A leucine on a strand of subtilisin-chymotrypsin inhibitor-2A, from Aegilops tauschii, offers a binder both a hydrophobic side chain and a backbone available for hydrogen bonding. The site also takes in a helix and nearby loops. The binder is a 125-residue nanobody.

Target sequence: MSTGKTSWPELVGTQTNPGLVIINHDRPDLQIVLLQVGTTVSPPGYHAERVAVFFDEQTGLIAAVPAVG

Starting nanobody: QVQLVESGGGLVQTGGSLRLSCAASGRTDSIKLMGWFRQAPGKEREFVSSIVWRGGIIFYANSVKGRFTISRDNAKNTVYLQMNSLKAEDTAVYYCAADSSPLPVLNGAENYDYWGQGTQVTVSS

A model of the two together, with the target as the first chain:
Amino acid sequence: MSTGKTSWPELVGTQTNPGLVIINHDRPDLQIVLLQVGTTVSPPGYHAERVAVFFDEQTGLIAAVPAVG
Amino acid sequence: QVQLVESGGGLVQTGGSLRLSCAASGRTDSIKLMGWFRQAPGKEREFVSSIVWRGGIIFYANSVKGRFTISRDNAKNTVYLQMNSLKAEDTAVYYCAADSSPLPVLNGAENYDYWGQGTQVTVSS
């Protein structure tokens, strides 16, 4: 059971691929949803089993705080 | 309709290498994500690796990170899995999968729309 980290504010503005490695290391139990910033939205509702990662495909950078839900 | 065909499986000794290929055909313009899963006898299908079609984002399961490399050839609509330093626990049927949904879940098997038939990889000690 993971009761660990639910938010990765330190990853904003960092490269997406290394960021995914960090999230997976911290929370290997989570499903990772990868979304393009500004063109997609998180699915409705809270989902404890997933982390939404918004990235900017033009820069390759994480563009919003990755968070569980 | 998308069709996926895996190839490259086989028998290899511990420490050896194999390269799997997955060729996509049909309506491939809708694919957002491709990945590899594997299933050993008596176990659930497990995530191995995925690649996002745009942006070059890749992701690996912890059990294969550093040993397996996923890559693609857009001109051929083909994804590859280079498997190095193979171990007995890598023995499984390897499945290629593709997802065209608007919500790409990188590591969740239930979210992939299309599946290949599988290719057997057997690692002997």
């Amino acid at each position: 059971m993971s009761t660990g980290k639910t938010s990765w504010p330190e990853l904003v503005g960092t490269q997406t691929n290394p960021g995914l490695v960090i999230i997976n290391h911290d929370r290997p139990d989570l499903q990772i949803v990868l979304l393009q910033v500004g063109t997609t939205v998180s699915p409705p509702g809270y989902h404890a089993e997933r982390v939404a990662v918004f990235f900017d495909e033009q820069t390759g950078l994480i563009a919003a705080v990755p968070a569980v839900g | 309709q998308v069709q996926l065909v895996e190839s490259g499986g086989g028998l290899v000794q511990t420490g050896g290498s194999l390269r799997l290929s997955c060729a996509a055909s049909g309506r491939t313009d809708s694919i957002k994500l491709m990945g590899w899963f594997r299933q050993a006898p008596g176990k659930e299908r497990e995530f191995v690796s995925s690649i996002v079609w745009r942006g070059g984002i890749i992701f690996y399961a912890n059990s294969v990170k550093g040993r397996f490399t996923i890559s693609r050839d857009n001109a051929k609509n083909t994804v590859y899995l280079q498997m190095n330093s193979l171990k007995a626990e890598d023995t499984a049927v390897y499945y290629c999968a593709a997802d065209s949904s608007p919500l790409p879940v990188l590591n969740g098997a239930e979210n992939y729309d299309y599946w290949g038939q599988g290719t057997q990889v057997t690692v002997s000690s």

That leucine is target L34, with numbering sequential along each chain rather than by an antibody scheme. The nanobody's CDR3 loop runs along target strand Q31 to L35, while CDR2 meets the helix at T16, N17, L20 and N24. All structures and effects described here come from computer prediction, not measurement. Each variant adds mutations to the template, the best nanobody so far.

## Variant 1: G56→S, I58→N, N107→F

Q: Do G56→S, I58→N and N107→F together give the target a stronger partner than the template?

A: No, a weaker one is predicted. In the template, binder G56 grazes target N17, and the I58 backbone hydrogen-bonds to it. Binder N107 bonds to the backbone of target L30 and I32, which a phenylalanine side chain cannot do. The variant has no reliable modelled placement, and no single mutation can be blamed.

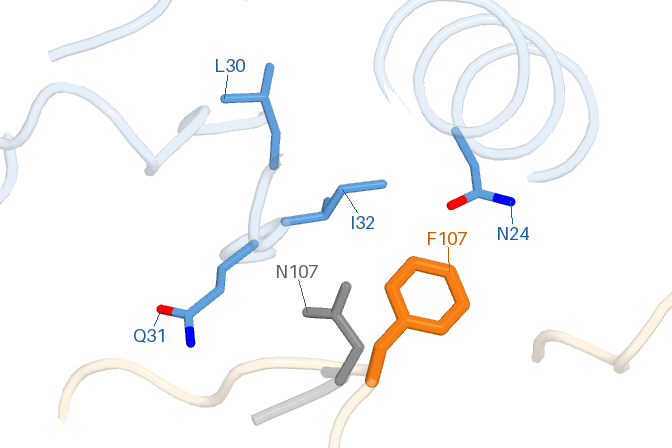
N107→F, with the old side chain gray, the new one orange, and target N24, L30, Q31 and I32 blue. Only one of the repeated predictions is pictured each time, with dashes for its possible hydrogen bonds; some don't hold up in repeat predictions, and the text doesn't count them.

## Variant 2: V105→F

Q: Is the V105→F variant predicted to bind the target worse?

A: Yes, far worse. V105 in CDR3 rests against target Q31, but with phenylalanine the nanobody cannot be placed with confidence. The ring may be too bulky to lie so close to the strand.

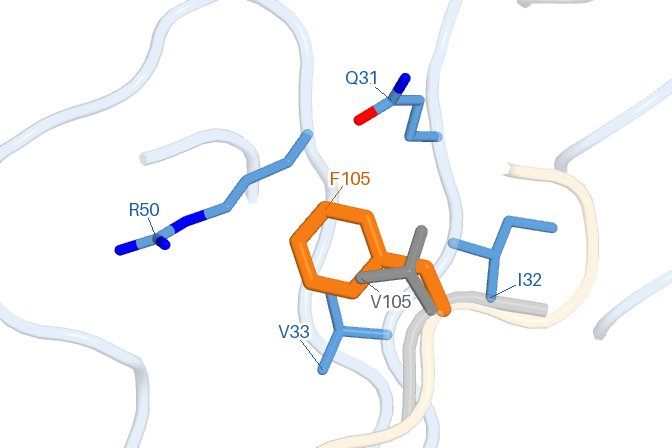
V105→F beside target Q31, I32, V33 and R50.

## Variant 3: P104→M

Q: What's the binding verdict on P104→M?

A: Favorable: stronger predicted binding. P104 in CDR3 makes a backbone-to-backbone hydrogen bond with target L34. Methionine keeps it and also packs against that leucine, so a flexible hydrophobic side chain probably adds contact without disturbing the pairing. M104 joins the template.

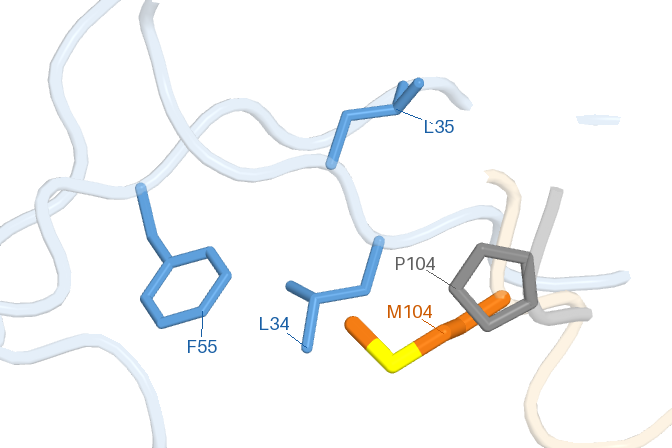
P104→M with target L34, L35 and F55.

## Variant 4: N107→S

Q: Is N107→S a gain, a loss or neutral for predicted binding?

A: Neutral. N107 in CDR3 bonds to the backbone of target L30 and I32 and leans on Q31. The shorter serine only brushes Q31, and binder E110 loses its hydrogen bond to that residue too. These polar contacts may be worth little more than the bonds to water they replace. The template keeps N107.

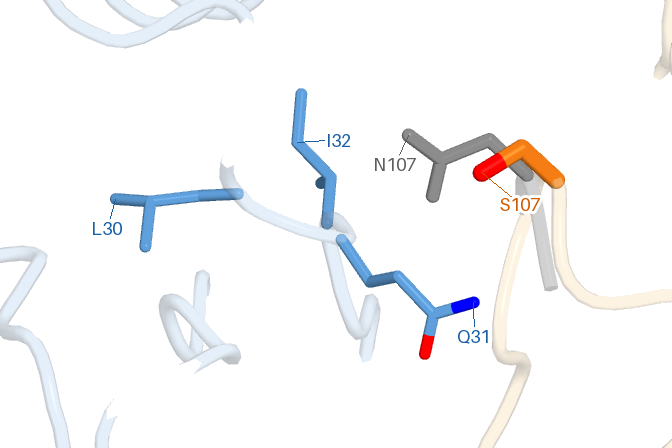
N107→S with target L30, Q31 and I32.

## Variant 5: R54→Y

Q: Relative to the template, would R54→Y be expected to raise or lower binding?

A: Neither; it would likely leave binding unchanged. R54 in CDR2 forms a salt bridge with target E57, whereas tyrosine finds no lasting contact. A charge pair on a loop may contribute little because water competes for both partners. R54 stays.

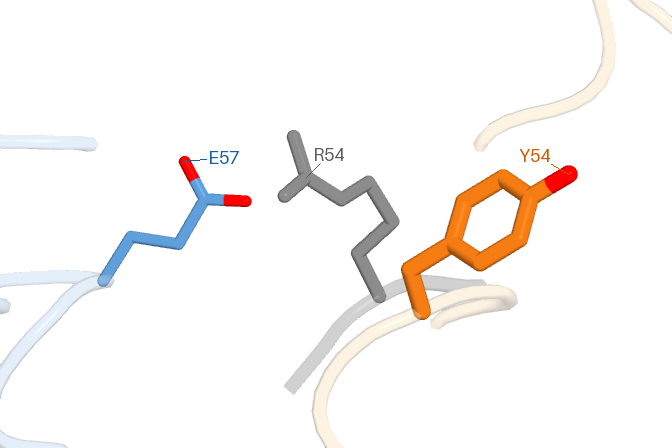
R54→Y near target E57.

## Variant 6: R54→F, I57→L, G108→T

Q: Could you check whether R54→F, I57→L and G108→T give the target a stronger partner?

A: They give a far weaker one in the prediction. In the template, binder R54 pairs with target E57, binder I57 nestles against target T16, L34 and F55, and binder G108 skims target Q31. Reshaping the well-packed I57 is a plausible cause, but the variant's position is uncertain and the three effects cannot be separated.

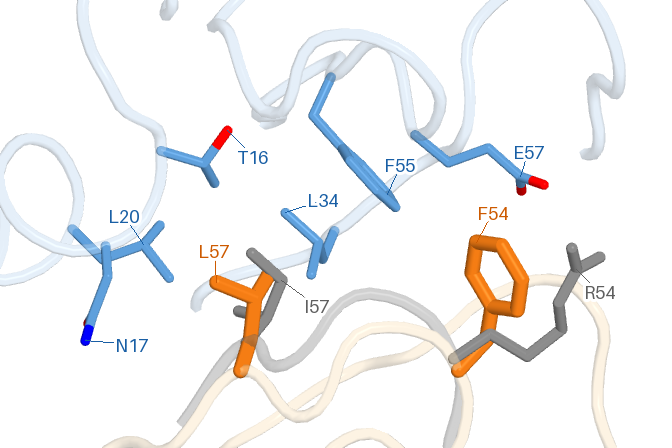
I57→L and R54→F among target T16, N17, L20, L34, F55 and E57.

## Variant 7: I58→V

Q: Is the I58→V variant expected to bind worse?

A: No, about equally. Both residues hydrogen-bond to target N17 through the CDR2 backbone, which probably explains why trimming the side chain matters little. The template retains I58.

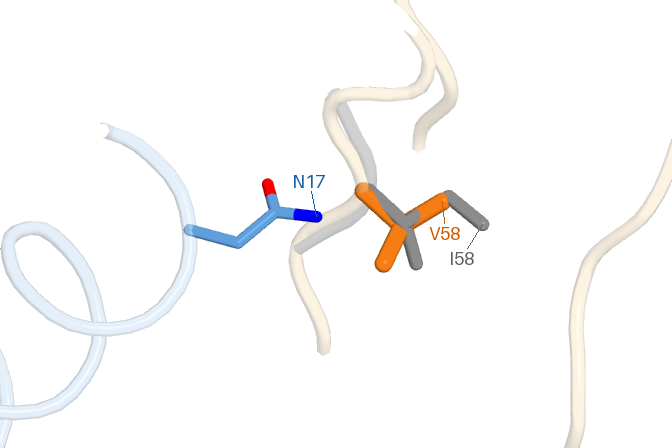
I58→V beside target N17.

## Variant 8: L103→A

Q: What's the verdict on L103→A?

A: Favorable: stronger computed binding. L103 in CDR3 touches target V33, L35 and P43. Alanine keeps only the L35 contact, but binder V105 now reaches target V33. The smaller residue may let the loop settle more comfortably along the strand. A103 is carried forward with M104.

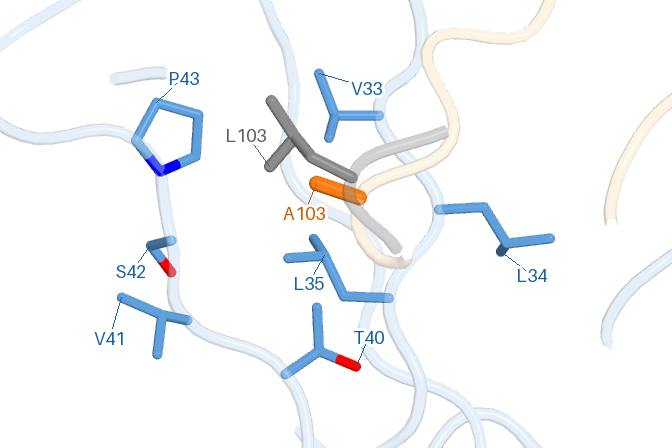
L103→A with target V33 to L35 and T40 to P43.

## Variant 9: P102→V

Q: Does P102→V count as gain, loss or neutral for modelled binding?

A: Neutral. P102 in CDR3 lightly touches target L34, L35 and T40, while valine rests on target T39. This looks like an even trade of peripheral contacts, and the mutation is not kept.

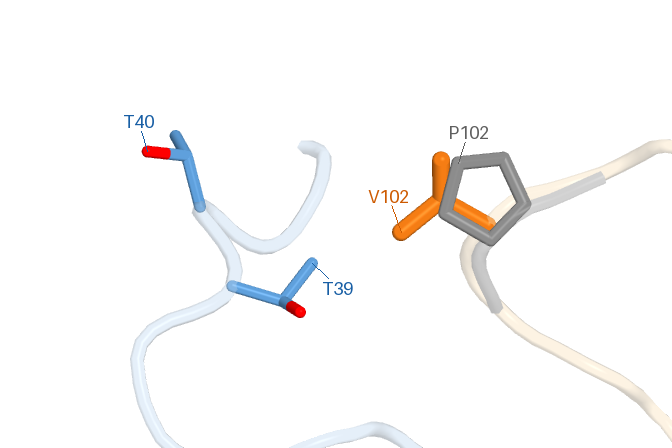
P102→V near target T39 and T40.

## Variant 10: M104→W

Q: Would M104→W be expected to raise or lower binding?

A: Lower it sharply, most likely. Tryptophan preserves methionine's backbone bond and packing with target L34, and even reaches target F55. The contacts do not explain the loss, though a large, rigid ring might strain the fit of CDR3.

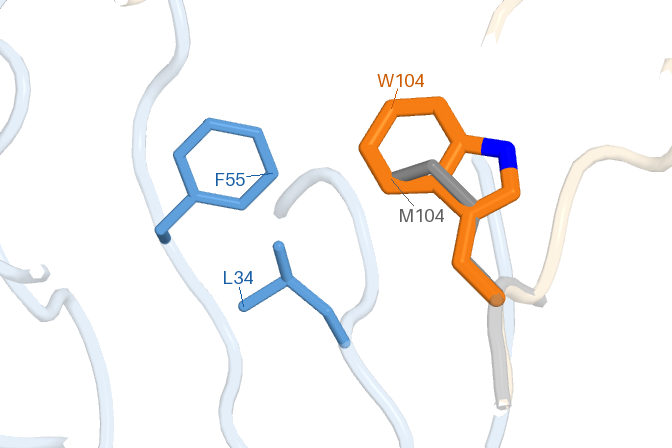
M104→W with target L34 and F55.

## Variant 11: M104→F

Q: Does M104→F give the target a stronger partner than the template?

A: No, a far weaker one is predicted. Phenylalanine bonds to and lies against target L34 as methionine does, so again the contacts offer no explanation. With both aromatics faring badly, a reasonable inference is that this position suits a slim, adaptable side chain.

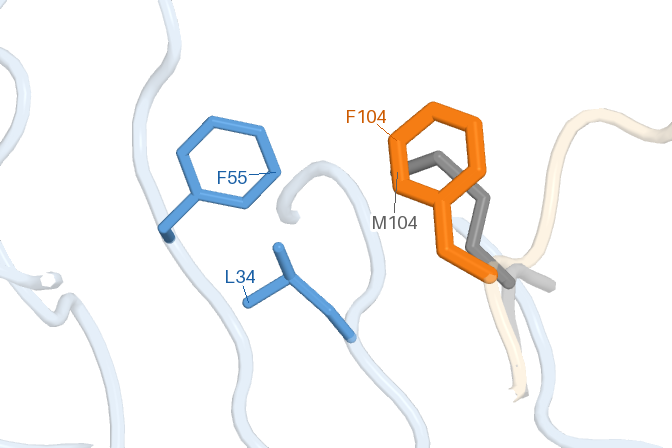
M104→F with target L34 and F55.

## Variant 12: V105→M

Q: Is the V105→M variant predicted to bind worse?

A: Yes, worse. Binder V105 sits against both target Q31 and V33, while methionine holds only V33. Taken with the phenylalanine result, this suggests that compact, branched valine fits the strand better than larger residues do.

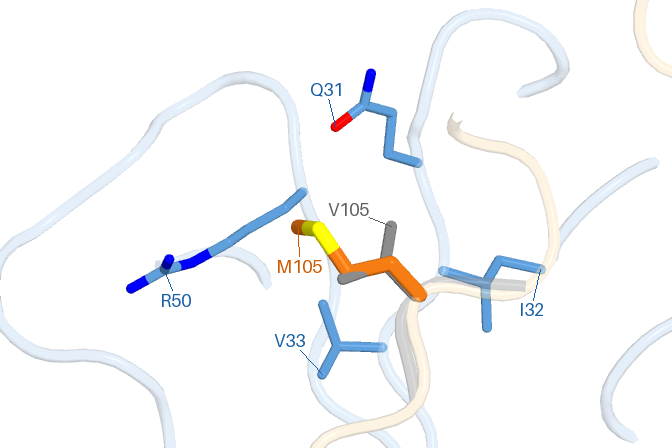
V105→M beside target Q31, I32, V33 and R50.

## Variant 13: F59→D

Q: What's the binding verdict on F59→D?

A: Unfavorable: much weaker predicted binding. F59 in CDR2 spans target L20 and N24 on the helix and I32 on the strand. Aspartate makes no stable contact, and its charge probably suits this largely hydrophobic patch poorly. Other contacts go too: binder N62 loses its bond to target N24, binder L106 its packing on target I32, and binder N107 its bond to the target L30 backbone.

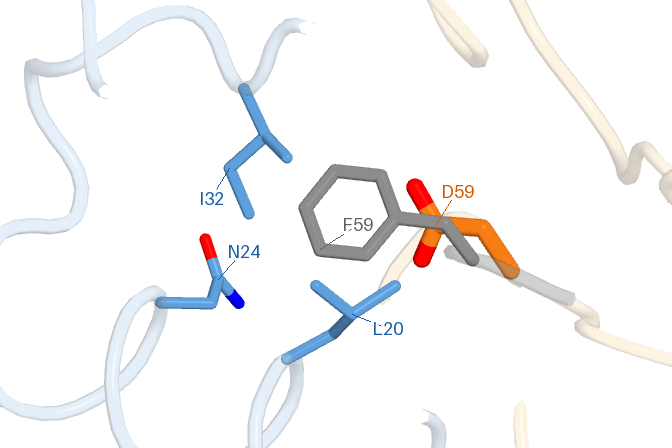
F59→D with target L20, N24 and I32.

## Variant 14: F59→T

Q: How would you label F59→T for predicted binding: gain, loss or neutral?

A: Loss, and a large one. Of the three target residues the ring covers, threonine just grazes L20. Since threonine is uncharged, the problem it shares with aspartate is probably the missing broad hydrophobic surface.

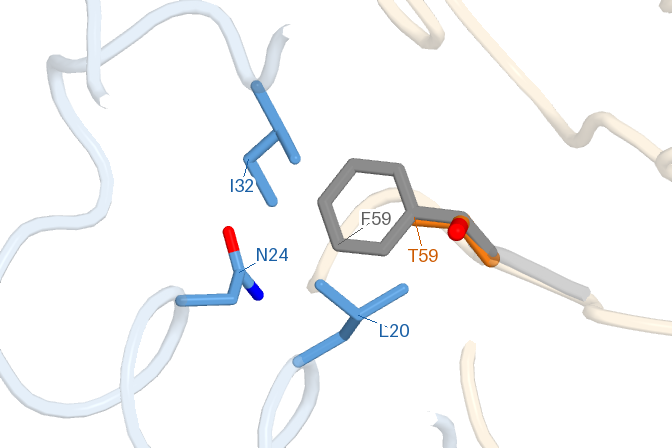
F59→T with target L20, N24 and I32.

## Variant 15: V52→L, A103→L, M104→F

Q: Would V52→L, A103→L and M104→F together be expected to raise or lower binding?

A: Lower it greatly, most likely. In CDR2, position 52 trades a faint touch on target L34 for packing on F55. In CDR3, leucine at 103 adds target V33 and V41 to its L35 contact, and F104 keeps the interactions with target L34. M104→F is very costly alone and A103→L reverses an earlier gain, so those two could account for the drop. The effect of V52→L is unknown.

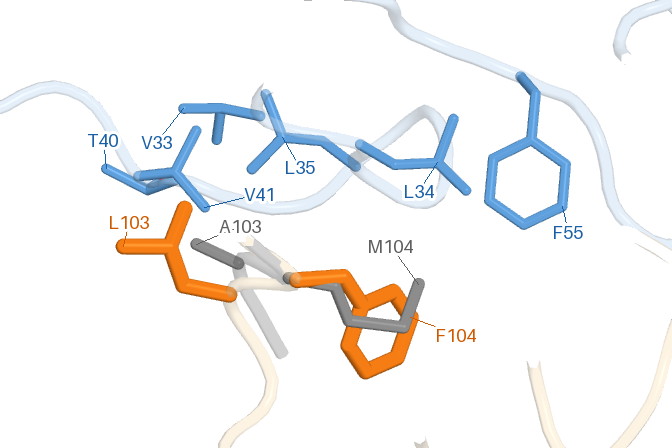
A103→L and M104→F among target V33, L34, L35, T40, V41 and F55.

## Variant 16: I58→V

Q: With A103 now in the template, does I58→V give the target a stronger partner?

A: No, an equivalent one is predicted. The backbone bond to target N17 again survives, consistent with the main chain doing the work here. The template is unchanged.

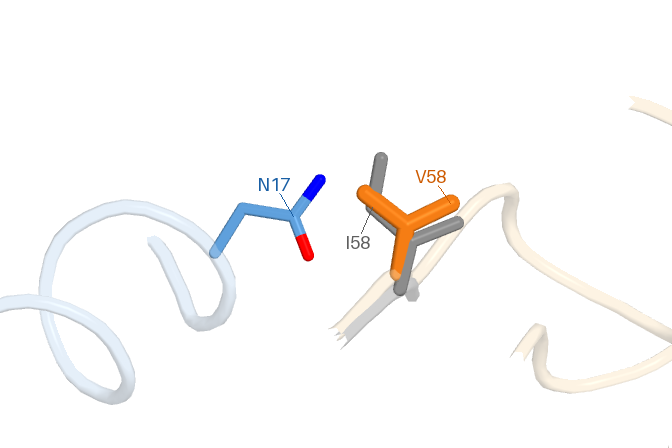
I58→V next to target N17.

## Variant 17: M34→V, G56→T, P102→T

Q: Is the variant with binder mutations M34→V, G56→T and P102→T expected to bind worse?

A: No, better. Binder position 34, in CDR1, has no consistent target contact before or after. Position 56 keeps the template's backbone bond to target N17, and position 102 still skims target L34, L35 and T40. The contacts leave the gain unexplained, and no mutation can take individual credit. All three enter the template.

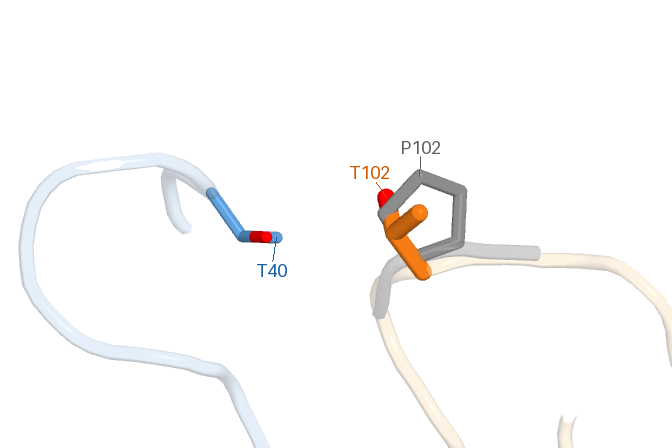
P102→T near target T40.

## Variant 18: G108→A

Q: What's the verdict on G108→A?

A: Indifferent: no real change in predicted binding. Alanine in CDR3 presses on target Q31, which glycine hardly reaches, but binder V105 loses its own Q31 contact. The changes may cancel, and G108 stays.

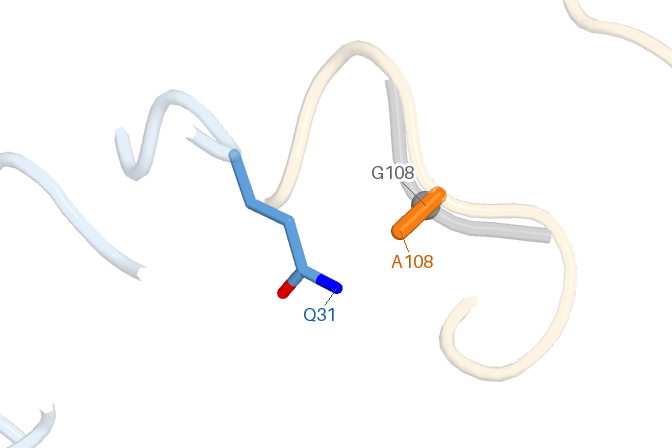
G108→A beside target Q31.

## What this target wants

The best design is variant 17, carrying M34→V, G56→T, P102→T, L103→A and P104→M. It is predicted to bind far better than the starting nanobody, with a confidently modelled interface.

Final nanobody: QVQLVESGGGLVQTGGSLRLSCAASGRTDSIKLVGWFRQAPGKEREFVSSIVWRGTIIFYANSVKGRFTISRDNAKNTVYLQMNSLKAEDTAVYYCAADSSTAMVLNGAENYDYWGQGTQVTVSS

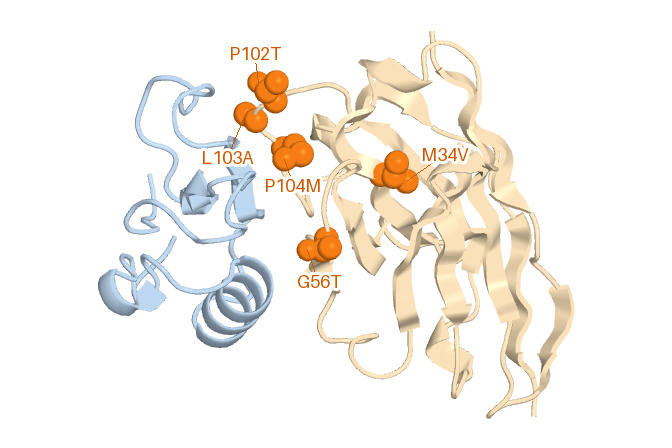
The whole final complex, with the target pale blue, the binder pale orange, and side chains that differ from the start as orange spheres.

The predictions favor a CDR3 paired backbone to backbone with the target strand, binder M104 with target L34 and binder L106 with target I32. Along this stretch they prefer small alanine at 103, flexible methionine at 104 and compact valine at 105. Aromatics at 104 and larger residues at 105 are best avoided.

In CDR2, they favor a broad hydrophobic ring at 59, bridging target L20, N24 and I32, over a small polar or charged residue. Binder I57 covers target T16, L34 and F55, though it is never mutated alone, and the backbone at binder 56 and 58 holds target N17.

The salt bridge from binder R54 and the hydrogen bonds from binder N107 and E110 appear more dispensable. Overall, the predictions favor preserving the strand pairing and the hydrophobic bridge to the helix, with side chains sized to fit, over adding bulk to reach more of the target.